The target is L-rhamnose mutarotase from Pseudoalteromonas rubra.

Target sequence: MNSEVGLKTYGFTIKLRNEAAKERYFQYHKSVWPEVHDALDDIGVRSVQIFFMDELTLFMHMETENDFVPYDSFAAAMGLHPRVQGWDDIMHMELLERWPENDSKTEWAVMNKIYHYDTRDVEIEGVDR

Starting nanobody, numbered sequentially along the chain: QVQLVESGGGLVRTGGSLRLSCAASGSDSDFLLFKWYRQAPGLQREWIATILSEDSEDYASSVEGRFTGSRENEETVYLYLNNLEPEDTAVYYCEVLDIDEGGVYWGQGTQVTVSS

Predicted complex (target, then binder):
């Protein structure tokens, strides 16, 4: 039986290459390949939301198991199915802009979390630790 | 049914060059993703290049700057091997992923041998 150790949360950001890439990116995410979802589940990702407002900039929020480690876990996902690597290749070689300091495989930049509040983490009052 | 034919391997001296080709046939897909791998005797298969489109290519660090891929059309890619060293001796394989169907196909490989 698990204790009440909650999920970890992450924020990531990345750029789209141009307007055509944005349209393709949105289209691909209307029907994400089942193998990609399976890989995310396998590496301990429990939810993903991707947001766009303007300026060709995406923001991604994730909830993960405690043993998830950004970049290492993503790299492990690439070995789970050829379609996962194929998805990643399409996204990062044609649609997304690599960050200048990145060696290519972790194009999403991890953001600093400056605030966390989650009502689902509220336990029954009476345990003050 | 996708079928792959690799060709262009052979024996060359150190510093020589070769052009490998991979031709896919029998696919109804307009979107094929090509990768090149190699396998030296006694070693695991090593990824060396991904050729997604005419302008989208990625390479392993061990070959970057010496090997160049190009896409001829939807069904054919090349790999130019330059400044070959004995350590490049291997069987070179083409892999294709049919994006629409999700099928993964491999060729039988083409031998490259680099002599001193």
């Amino acid at each position: 039986m698990n204790s009440e150790v909650g999920l970890k949360t992450y924020g990531f950001t990345i750029k789209l290459r141009n307007e055509a890439a944005k349209e393709r990116y949105f289209q691909y995410h209307k029907s994400v390949w089942p193998e990609v979802h399976d890989a995310l589940d396998d590496i301990g990702v429990r939810s993903v939301q991707i947001f766009f407002m303007d300026e060709l900039t995406l923001f991604m929020h994730m909830e993960t198991e405690n043993d998830f480690v950004p970049y290492d876990s993503f790299a492990a996902a690439m070995g789970l199915h050829p379609r996962v690597q194929g998805w990643d290749d399409i996204m990062h070689m044609e649609l997304l802009e690599r960050w200048p300091e990145n060696d290519s495989k972790t194009e999403w930049a991890v953001m600093n979390k400056i605030y966390h509040y989650d009502t689902r983490d509220v336990e029954i009052e009476g345990v003050d630790r | 049914q996708v079928q792959l034919v690799e060709s262009g391997g052979g024996l060359v001296r150190t510093g020589g060059s070769l052009r490998l080709s991979c031709a896919a046939s029998g696919s109804d897909s307009d979107f094929l993703l090509f990768k090149w791998y190699r396998q030296a005797p006694g070693l695991q298969r090593e990824w060396i290049a991904t050729i997604l489109s005419e302008d989208s290519e990625d390479y392993a660090s061990s070959v970057e700057g010496r090997f160049t891929g190009s896409r001829e059309n939807e069904e054919t890619v090349y790999l130019y091997l330059n400044n070959l060293e004995p350590e490049d001796t291997a069987v070179y394989y083409c892999e294709v992923l049919d994006i629409d169907e999700g099928g993964v196909y491999w060729g039988q490989g083409t031998q490259v041998t680099v002599s001193s």

All structures and effects on binding described here are computed predictions, not measurements.

## Mutant 1: positions 53 and 97

Changing the binder's serine 53 to lysine and leucine 97 to glutamine gives a large predicted loss. In the starting design, Ser53 in CDR2 hydrogen-bonds to target Glu94, and Leu97 in CDR3 rests against target Arg83. The mutant cannot be placed reliably on the target, and either change could be responsible. The starting sequence remains the working design.

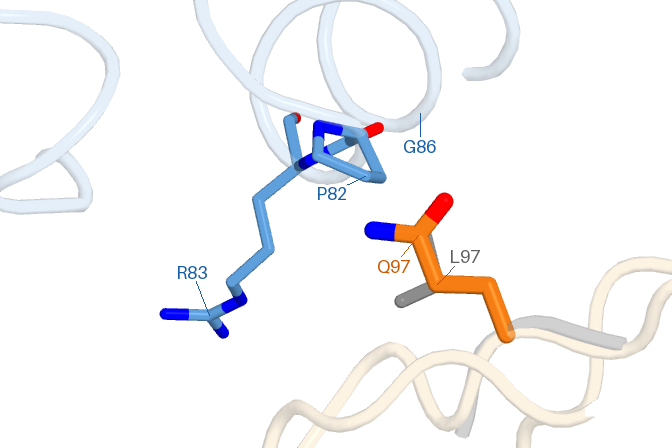
Leucine 97 to glutamine, overlaid on the earlier pose, with the old side chain in gray, the new one in orange and target Pro82, Arg83 and Gly86 in blue. Each close-up shows one of several predicted models, with close polar atoms joined by dashes; the text goes by what most predictions agree on, which may be fewer bonds.

## Mutant 2: position 103

Glycine 103 to valine, in CDR3, is predicted to be helpful. Neither residue keeps a steady contact with the target, and binder Ser56 loses its hydrogen bond to target Glu94, so the contacts do not explain the gain. Valine may restrict the loop's flexibility. This mutant becomes the working design.

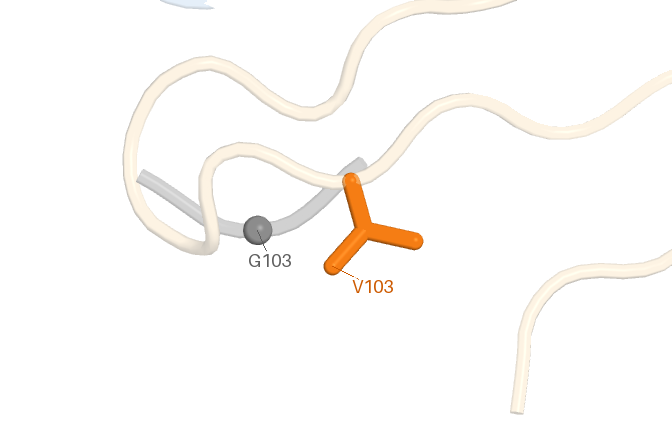
Glycine 103 to valine, with no target residue near enough to be drawn.

## Mutant 3: positions 99 and 104

With isoleucine 99 to valine and valine 104 to leucine, both in CDR3, the design is expected to be a stronger binder. Val99 retains the packing against target Trp33 and the backbone hydrogen bond to target Arg83, while Leu104 stays on target Pro82. Elsewhere, binder Leu33 shifts from target Asp89 to Gly86, binder Leu52 shifts from target Ile90 to Asp89, and binder Ser56 regains its bond to target Glu94. Resizing these hydrophobic side chains may improve the overall fit, though neither can be credited alone. Both changes are carried forward.

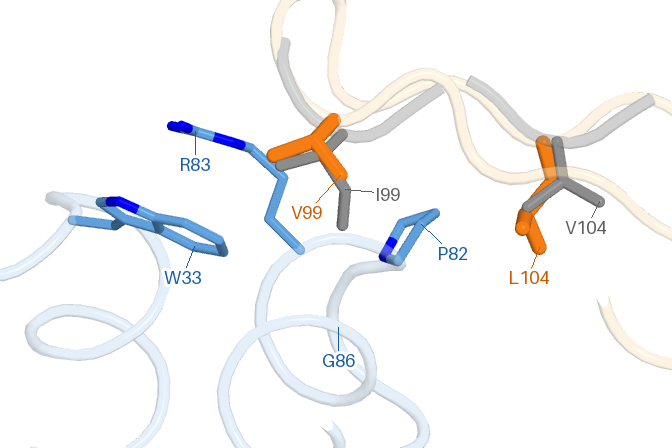
Isoleucine 99 to valine and valine 104 to leucine, with target Trp33, Pro82, Arg83 and Gly86.

## Mutant 4: position 52

Leucine 52 to tyrosine, in CDR2, is predicted to be very harmful. Leu52 lies against a helical surface formed by target Asp89, Met93 and Glu94, whereas the mutant has no dependable binding pose. A rigid aromatic ring is probably too bulky here. Leu52 is retained.

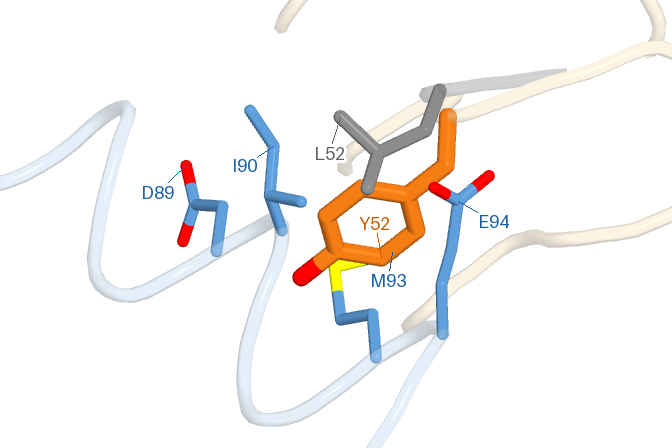
Leucine 52 to tyrosine, overlaid on the earlier pose, with target Asp89, Ile90, Met93 and Glu94.

## Mutant 5: position 56

Serine 56 to alanine, in CDR2, is predicted to be harmless, leaving binding about the same. Ser56 touches and hydrogen-bonds to target Glu94; Ala56 lacks the hydroxyl and leans on target Met93 instead. The bond may contribute little, or the new nonpolar contact may offset its loss. The working design keeps serine.

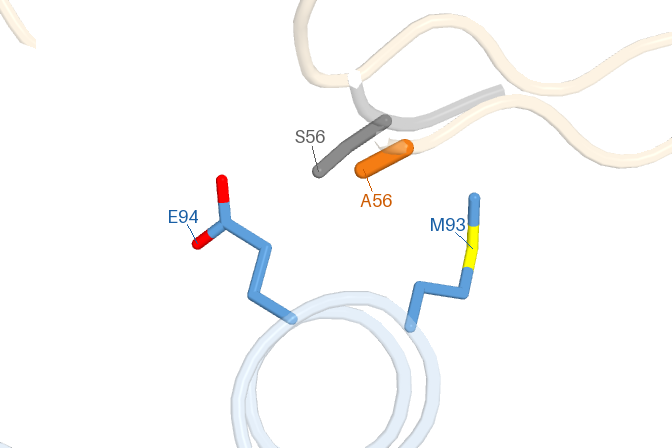
Serine 56 to alanine, with target Met93 and Glu94.

## Mutant 6: position 56

Serine 56 to arginine brings a predicted loss. Arginine gives up the hydrogen bond to target Glu94 and lies against target Arg17, Met93 and Glu94. Its length puts a positive charge close to that of Arg17, and repulsion or bulk may outweigh the added packing. The change is dropped.

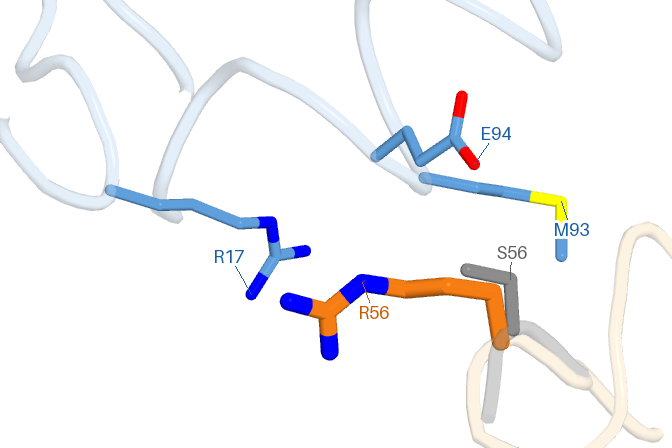
Serine 56 to arginine, with target Arg17, Met93 and Glu94.

## Mutant 7: positions 35 and 99

Combining lysine 35 to asparagine in CDR1 with valine 99 to glutamate is expected to give a much weaker binder. The nanobody adopts a different pose. Position 35 trades its salt bridge with target Asp89 for a hydrogen bond to target Arg24. Position 99 leaves target Trp33 for Pro82 and Gly86, and a salt bridge replaces its backbone bond to target Arg83. The new contacts apparently fail to compensate for the old, and neither change is kept.

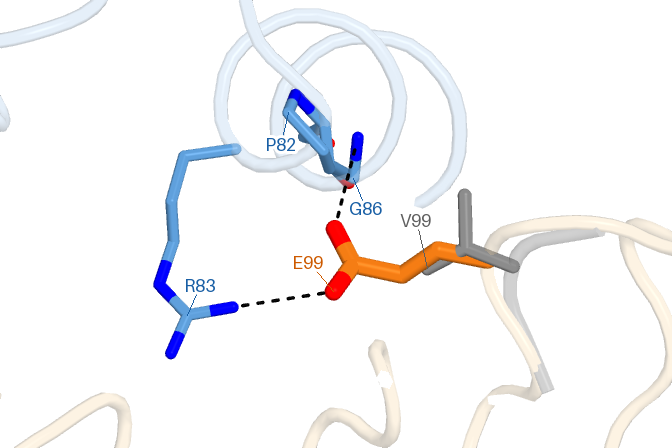
Valine 99 to glutamate, with the earlier binder overlaid on the new pose beside target Pro82, Arg83 and Gly86.

## Mutant 8: positions 56 and 102

A large predicted loss follows from serine 56 to aspartate together with glycine 102 to phenylalanine. No reliable complex emerges. Asp56 could repel target Glu94, serine's hydrogen-bond partner, while Phe102 adds a ring where CDR3 only grazes target His81, Pro82 and Arg83. The two effects cannot be separated, and the working design stands.

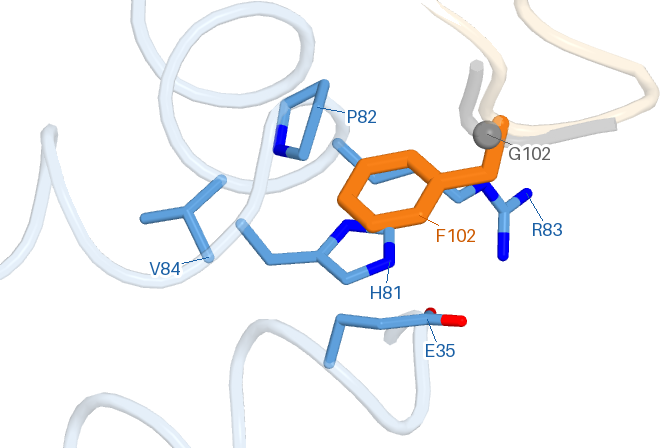
Glycine 102 to phenylalanine, overlaid on the earlier pose, with target Glu35, His81, Pro82, Arg83 and Val84.

## Mutant 9: position 99

On its own, valine 99 to glutamine is predicted to be very harmful. Val99 meets target Trp33 and bonds through its backbone to target Arg83, but the mutant's placement is uncertain. Glutamine has the same backbone groups, so its longer, polar side chain is the likely problem beside the tryptophan ring. Valine stays.

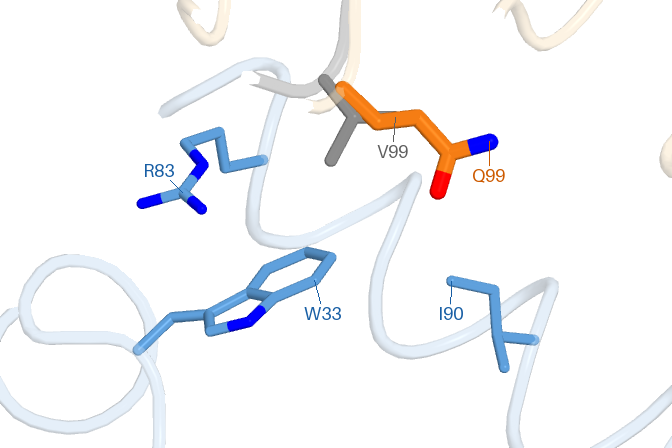
Valine 99 to glutamine, overlaid on the earlier pose, with target Trp33, Arg83 and Ile90.

## Mutant 10: positions 50 and 104

Threonine 50 to lysine in CDR2, paired with leucine 104 to aspartate, produces a large predicted loss. Thr50 and Leu104 sit against target Met93 and Pro82, respectively. Each change puts a charge at a nonpolar contact, which may explain why the mutant finds no convincing pose. Both are discarded.

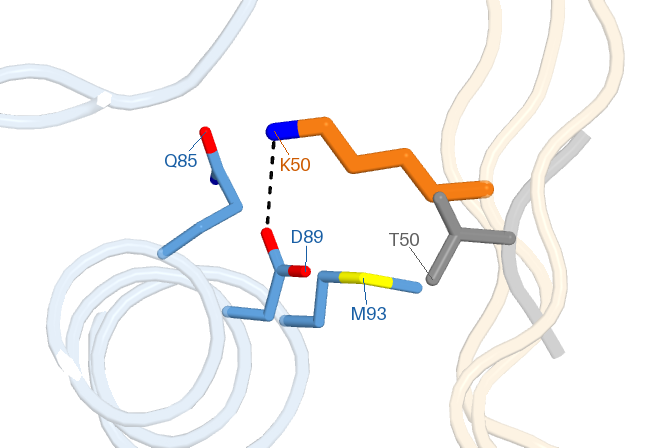
Threonine 50 to lysine, with target Gln85, Asp89 and Met93.

## Mutant 11: position 102

The mutant carrying glycine 102 to isoleucine is expected to be a much weaker binder. Gly102 only brushes target His81, Pro82 and Arg83, yet replacing it leaves the complex poorly defined. There may be no room for a large side chain, or CDR3 may need a backbone shape that favors glycine. The working design keeps Gly102.

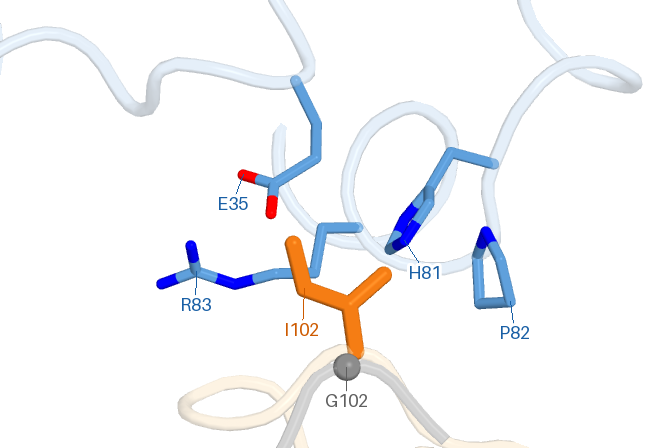
Glycine 102 to isoleucine, overlaid on the earlier pose, with target Glu35, His81, Pro82 and Arg83.

## Mutant 12: positions 31 and 35

Phenylalanine 31 to valine and lysine 35 to leucine, both in CDR1, are together predicted to be harmless, with no clear gain. The pose changes, however. Position 31 moves from target Ile90 to Pro82, and position 35 loses its salt bridge with target Asp89, making only glancing contact with target Arg24, Tyr28 and Ile90. The bridge thus seems dispensable in this other arrangement, which says little about its value in the original one. The working design is unchanged.

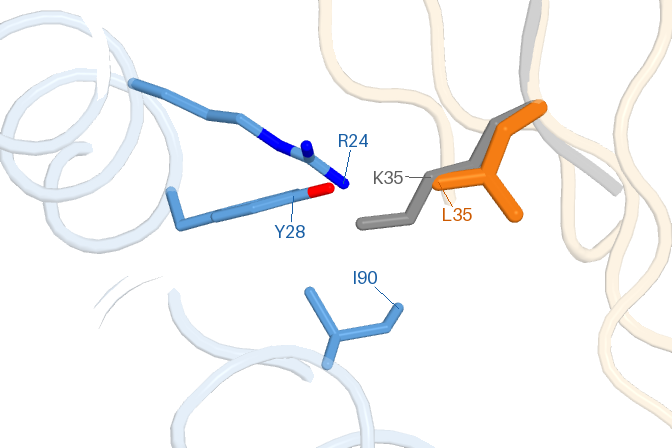
Lysine 35 to leucine, with the earlier binder overlaid on the new pose beside target Arg24, Tyr28 and Ile90.

## Mutant 13: positions 99 and 102

Valine 99 to tryptophan with glycine 102 to asparagine gives a large predicted loss. The mutant has no trustworthy pose. Tryptophan may crowd target Trp33, where valine fits, and asparagine may disturb the loop as it passes target His81, Pro82 and Arg83. Either could suffice, and neither is adopted.

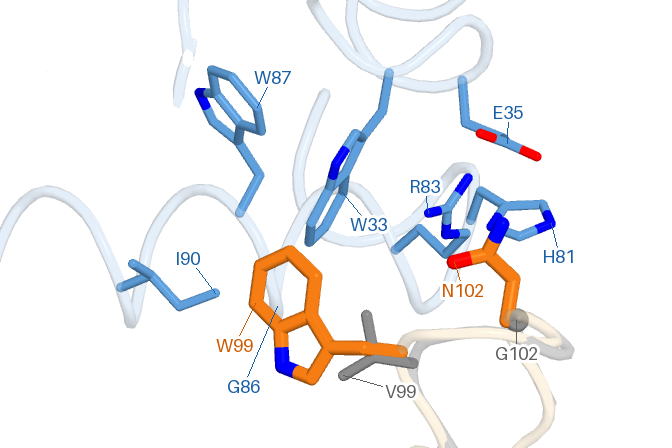
Valine 99 to tryptophan and glycine 102 to asparagine, overlaid on the earlier pose, with target residues including Trp33, His81, Arg83 and Trp87.

## Mutant 14: position 56

Serine 56 to tyrosine is predicted to be harmful. Tyr56 still touches target Glu94 but makes no hydrogen bond to it. Alanine also lacks that bond and is tolerated, so the losses with tyrosine and arginine suggest a preference for a small side chain. Ser56 remains.

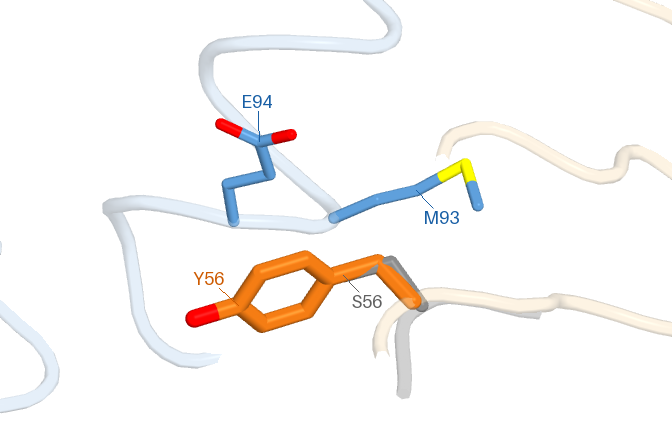
Serine 56 to tyrosine, with target Met93 and Glu94.

## Mutant 15: positions 57 and 99

Changing glutamate 57 to valine in CDR2 and valine 99 to glutamate is expected to yield a much weaker binder. Glu57 scarcely reaches target Met93, whereas Val99 sits against target Trp33; the mutant's own contacts are uncertain. A charge at position 99 is a plausible cause, given the result with glutamine, but this pair does not isolate it. Both changes are set aside.

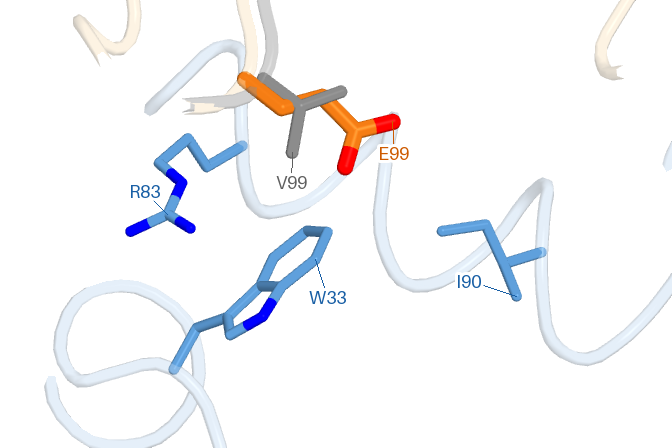
Valine 99 to glutamate, with target Trp33, Arg83 and Ile90.

## Mutant 16: positions 56 and 99

Serine 56 to arginine and valine 99 to tyrosine are jointly predicted to be very harmful. No dependable pose replaces their former contacts with target Glu94, Trp33 and Arg83. Arg56 alone causes a smaller predicted loss, suggesting that Tyr99 adds to the damage, perhaps by crowding target Trp33. The working design is retained.

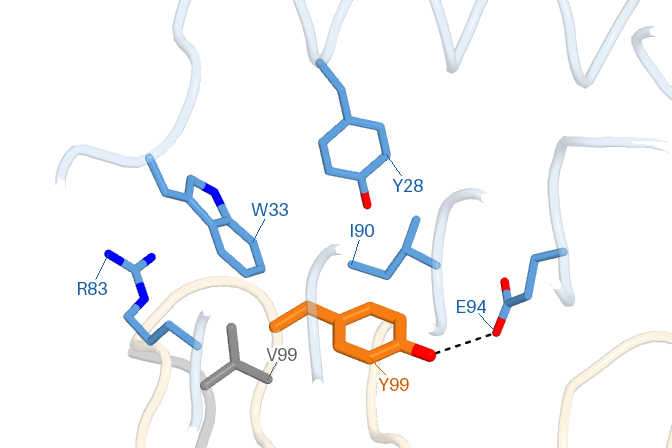
Valine 99 to tyrosine, with target Tyr28, Trp33, Arg83, Ile90 and Glu94.

## Mutant 17: positions 33 and 57

Leucine 33 to isoleucine in CDR1, paired with glutamate 57 to threonine, produces a predicted gain. Like the residues they replace, Ile33 rests on target Gly86 and Thr57 only skims target Met93. Binder Leu52, however, moves from target Asp89 back to Ile90, a more natural partner for a hydrophobic side chain. This adjustment may underlie the gain, although neither change is tested alone. Both enter the working design.

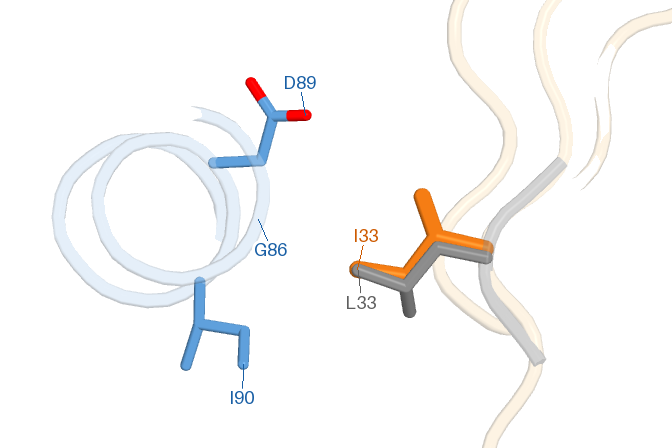
Leucine 33 to isoleucine, with target Gly86, Asp89 and Ile90.

## Mutant 18: positions 31 and 50

With phenylalanine 31 to tyrosine and threonine 50 to phenylalanine, the design is expected to be a much weaker binder. Phe31 contacts target Ile90 and Thr50 contacts target Met93, but the mutant cannot be positioned with confidence. An added hydroxyl may suit the first nonpolar contact poorly, or a ring may overfill the second. Neither change is carried forward.

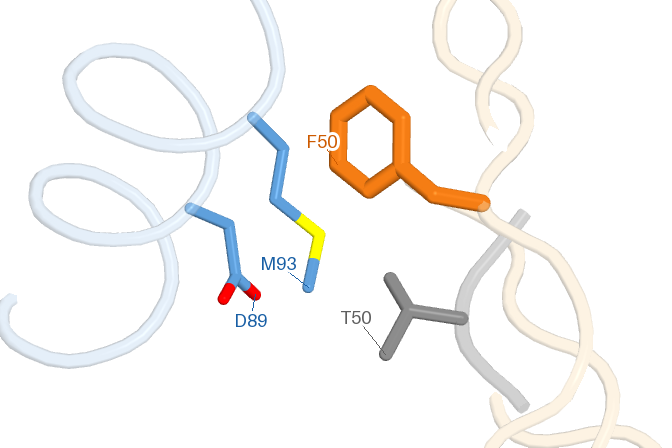
Threonine 50 to phenylalanine, with target Asp89 and Met93.

## Final design and the target's preferences

The best design overall is mutant 17, a large predicted gain over the start, with a confidently modelled interface. It carries leucine 33 to isoleucine, glutamate 57 to threonine, isoleucine 99 to valine, glycine 103 to valine and valine 104 to leucine.

Final sequence: QVQLVESGGGLVRTGGSLRLSCAASGSDSDFLIFKWYRQAPGLQREWIATILSEDSTDYASSVEGRFTGSRENEETVYLYLNNLEPEDTAVYYCEVLDVDEGVLYWGQGTQVTVSS

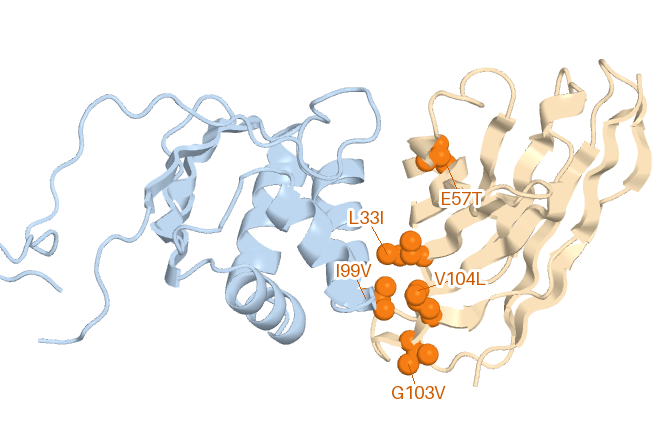
The final complex, with the target in pale blue, the binder in pale orange and side chains that differ from the start as orange spheres.

The predictions favor a binder that covers the target's helical surface from Pro82 to Glu94 with closely fitted, mostly nonpolar side chains. Binder Phe31 and Leu52 meet target Ile90, binder Ile33 covers target Gly86, binder Thr50 and Leu52 meet target Met93, and binder Leu97 and Leu104 now share target Pro82. Binder position 99 is best served by a branched aliphatic residue, which meets target Trp33 while its backbone bonds to target Arg83. Nearby in CDR3, glycine at 102 and valine at 103 are favored despite little or no target contact.

Polar contacts complete the modelled interface. Binder Lys35 and Asp58 form salt bridges with target Asp89 and Arg98, respectively, and binder Ser53 and Ser56 hydrogen-bond to target Glu94. Of these four positions, only 56 is tested alone, and there small size appears to matter more than the bond.

The predictions argue most directly against tyrosine at binder position 52, large residues at 56, glutamine at 99 and isoleucine at 102. Paired changes suggest, less firmly, avoiding charged or aromatic residues at 50 and 99 and a negative charge at 104.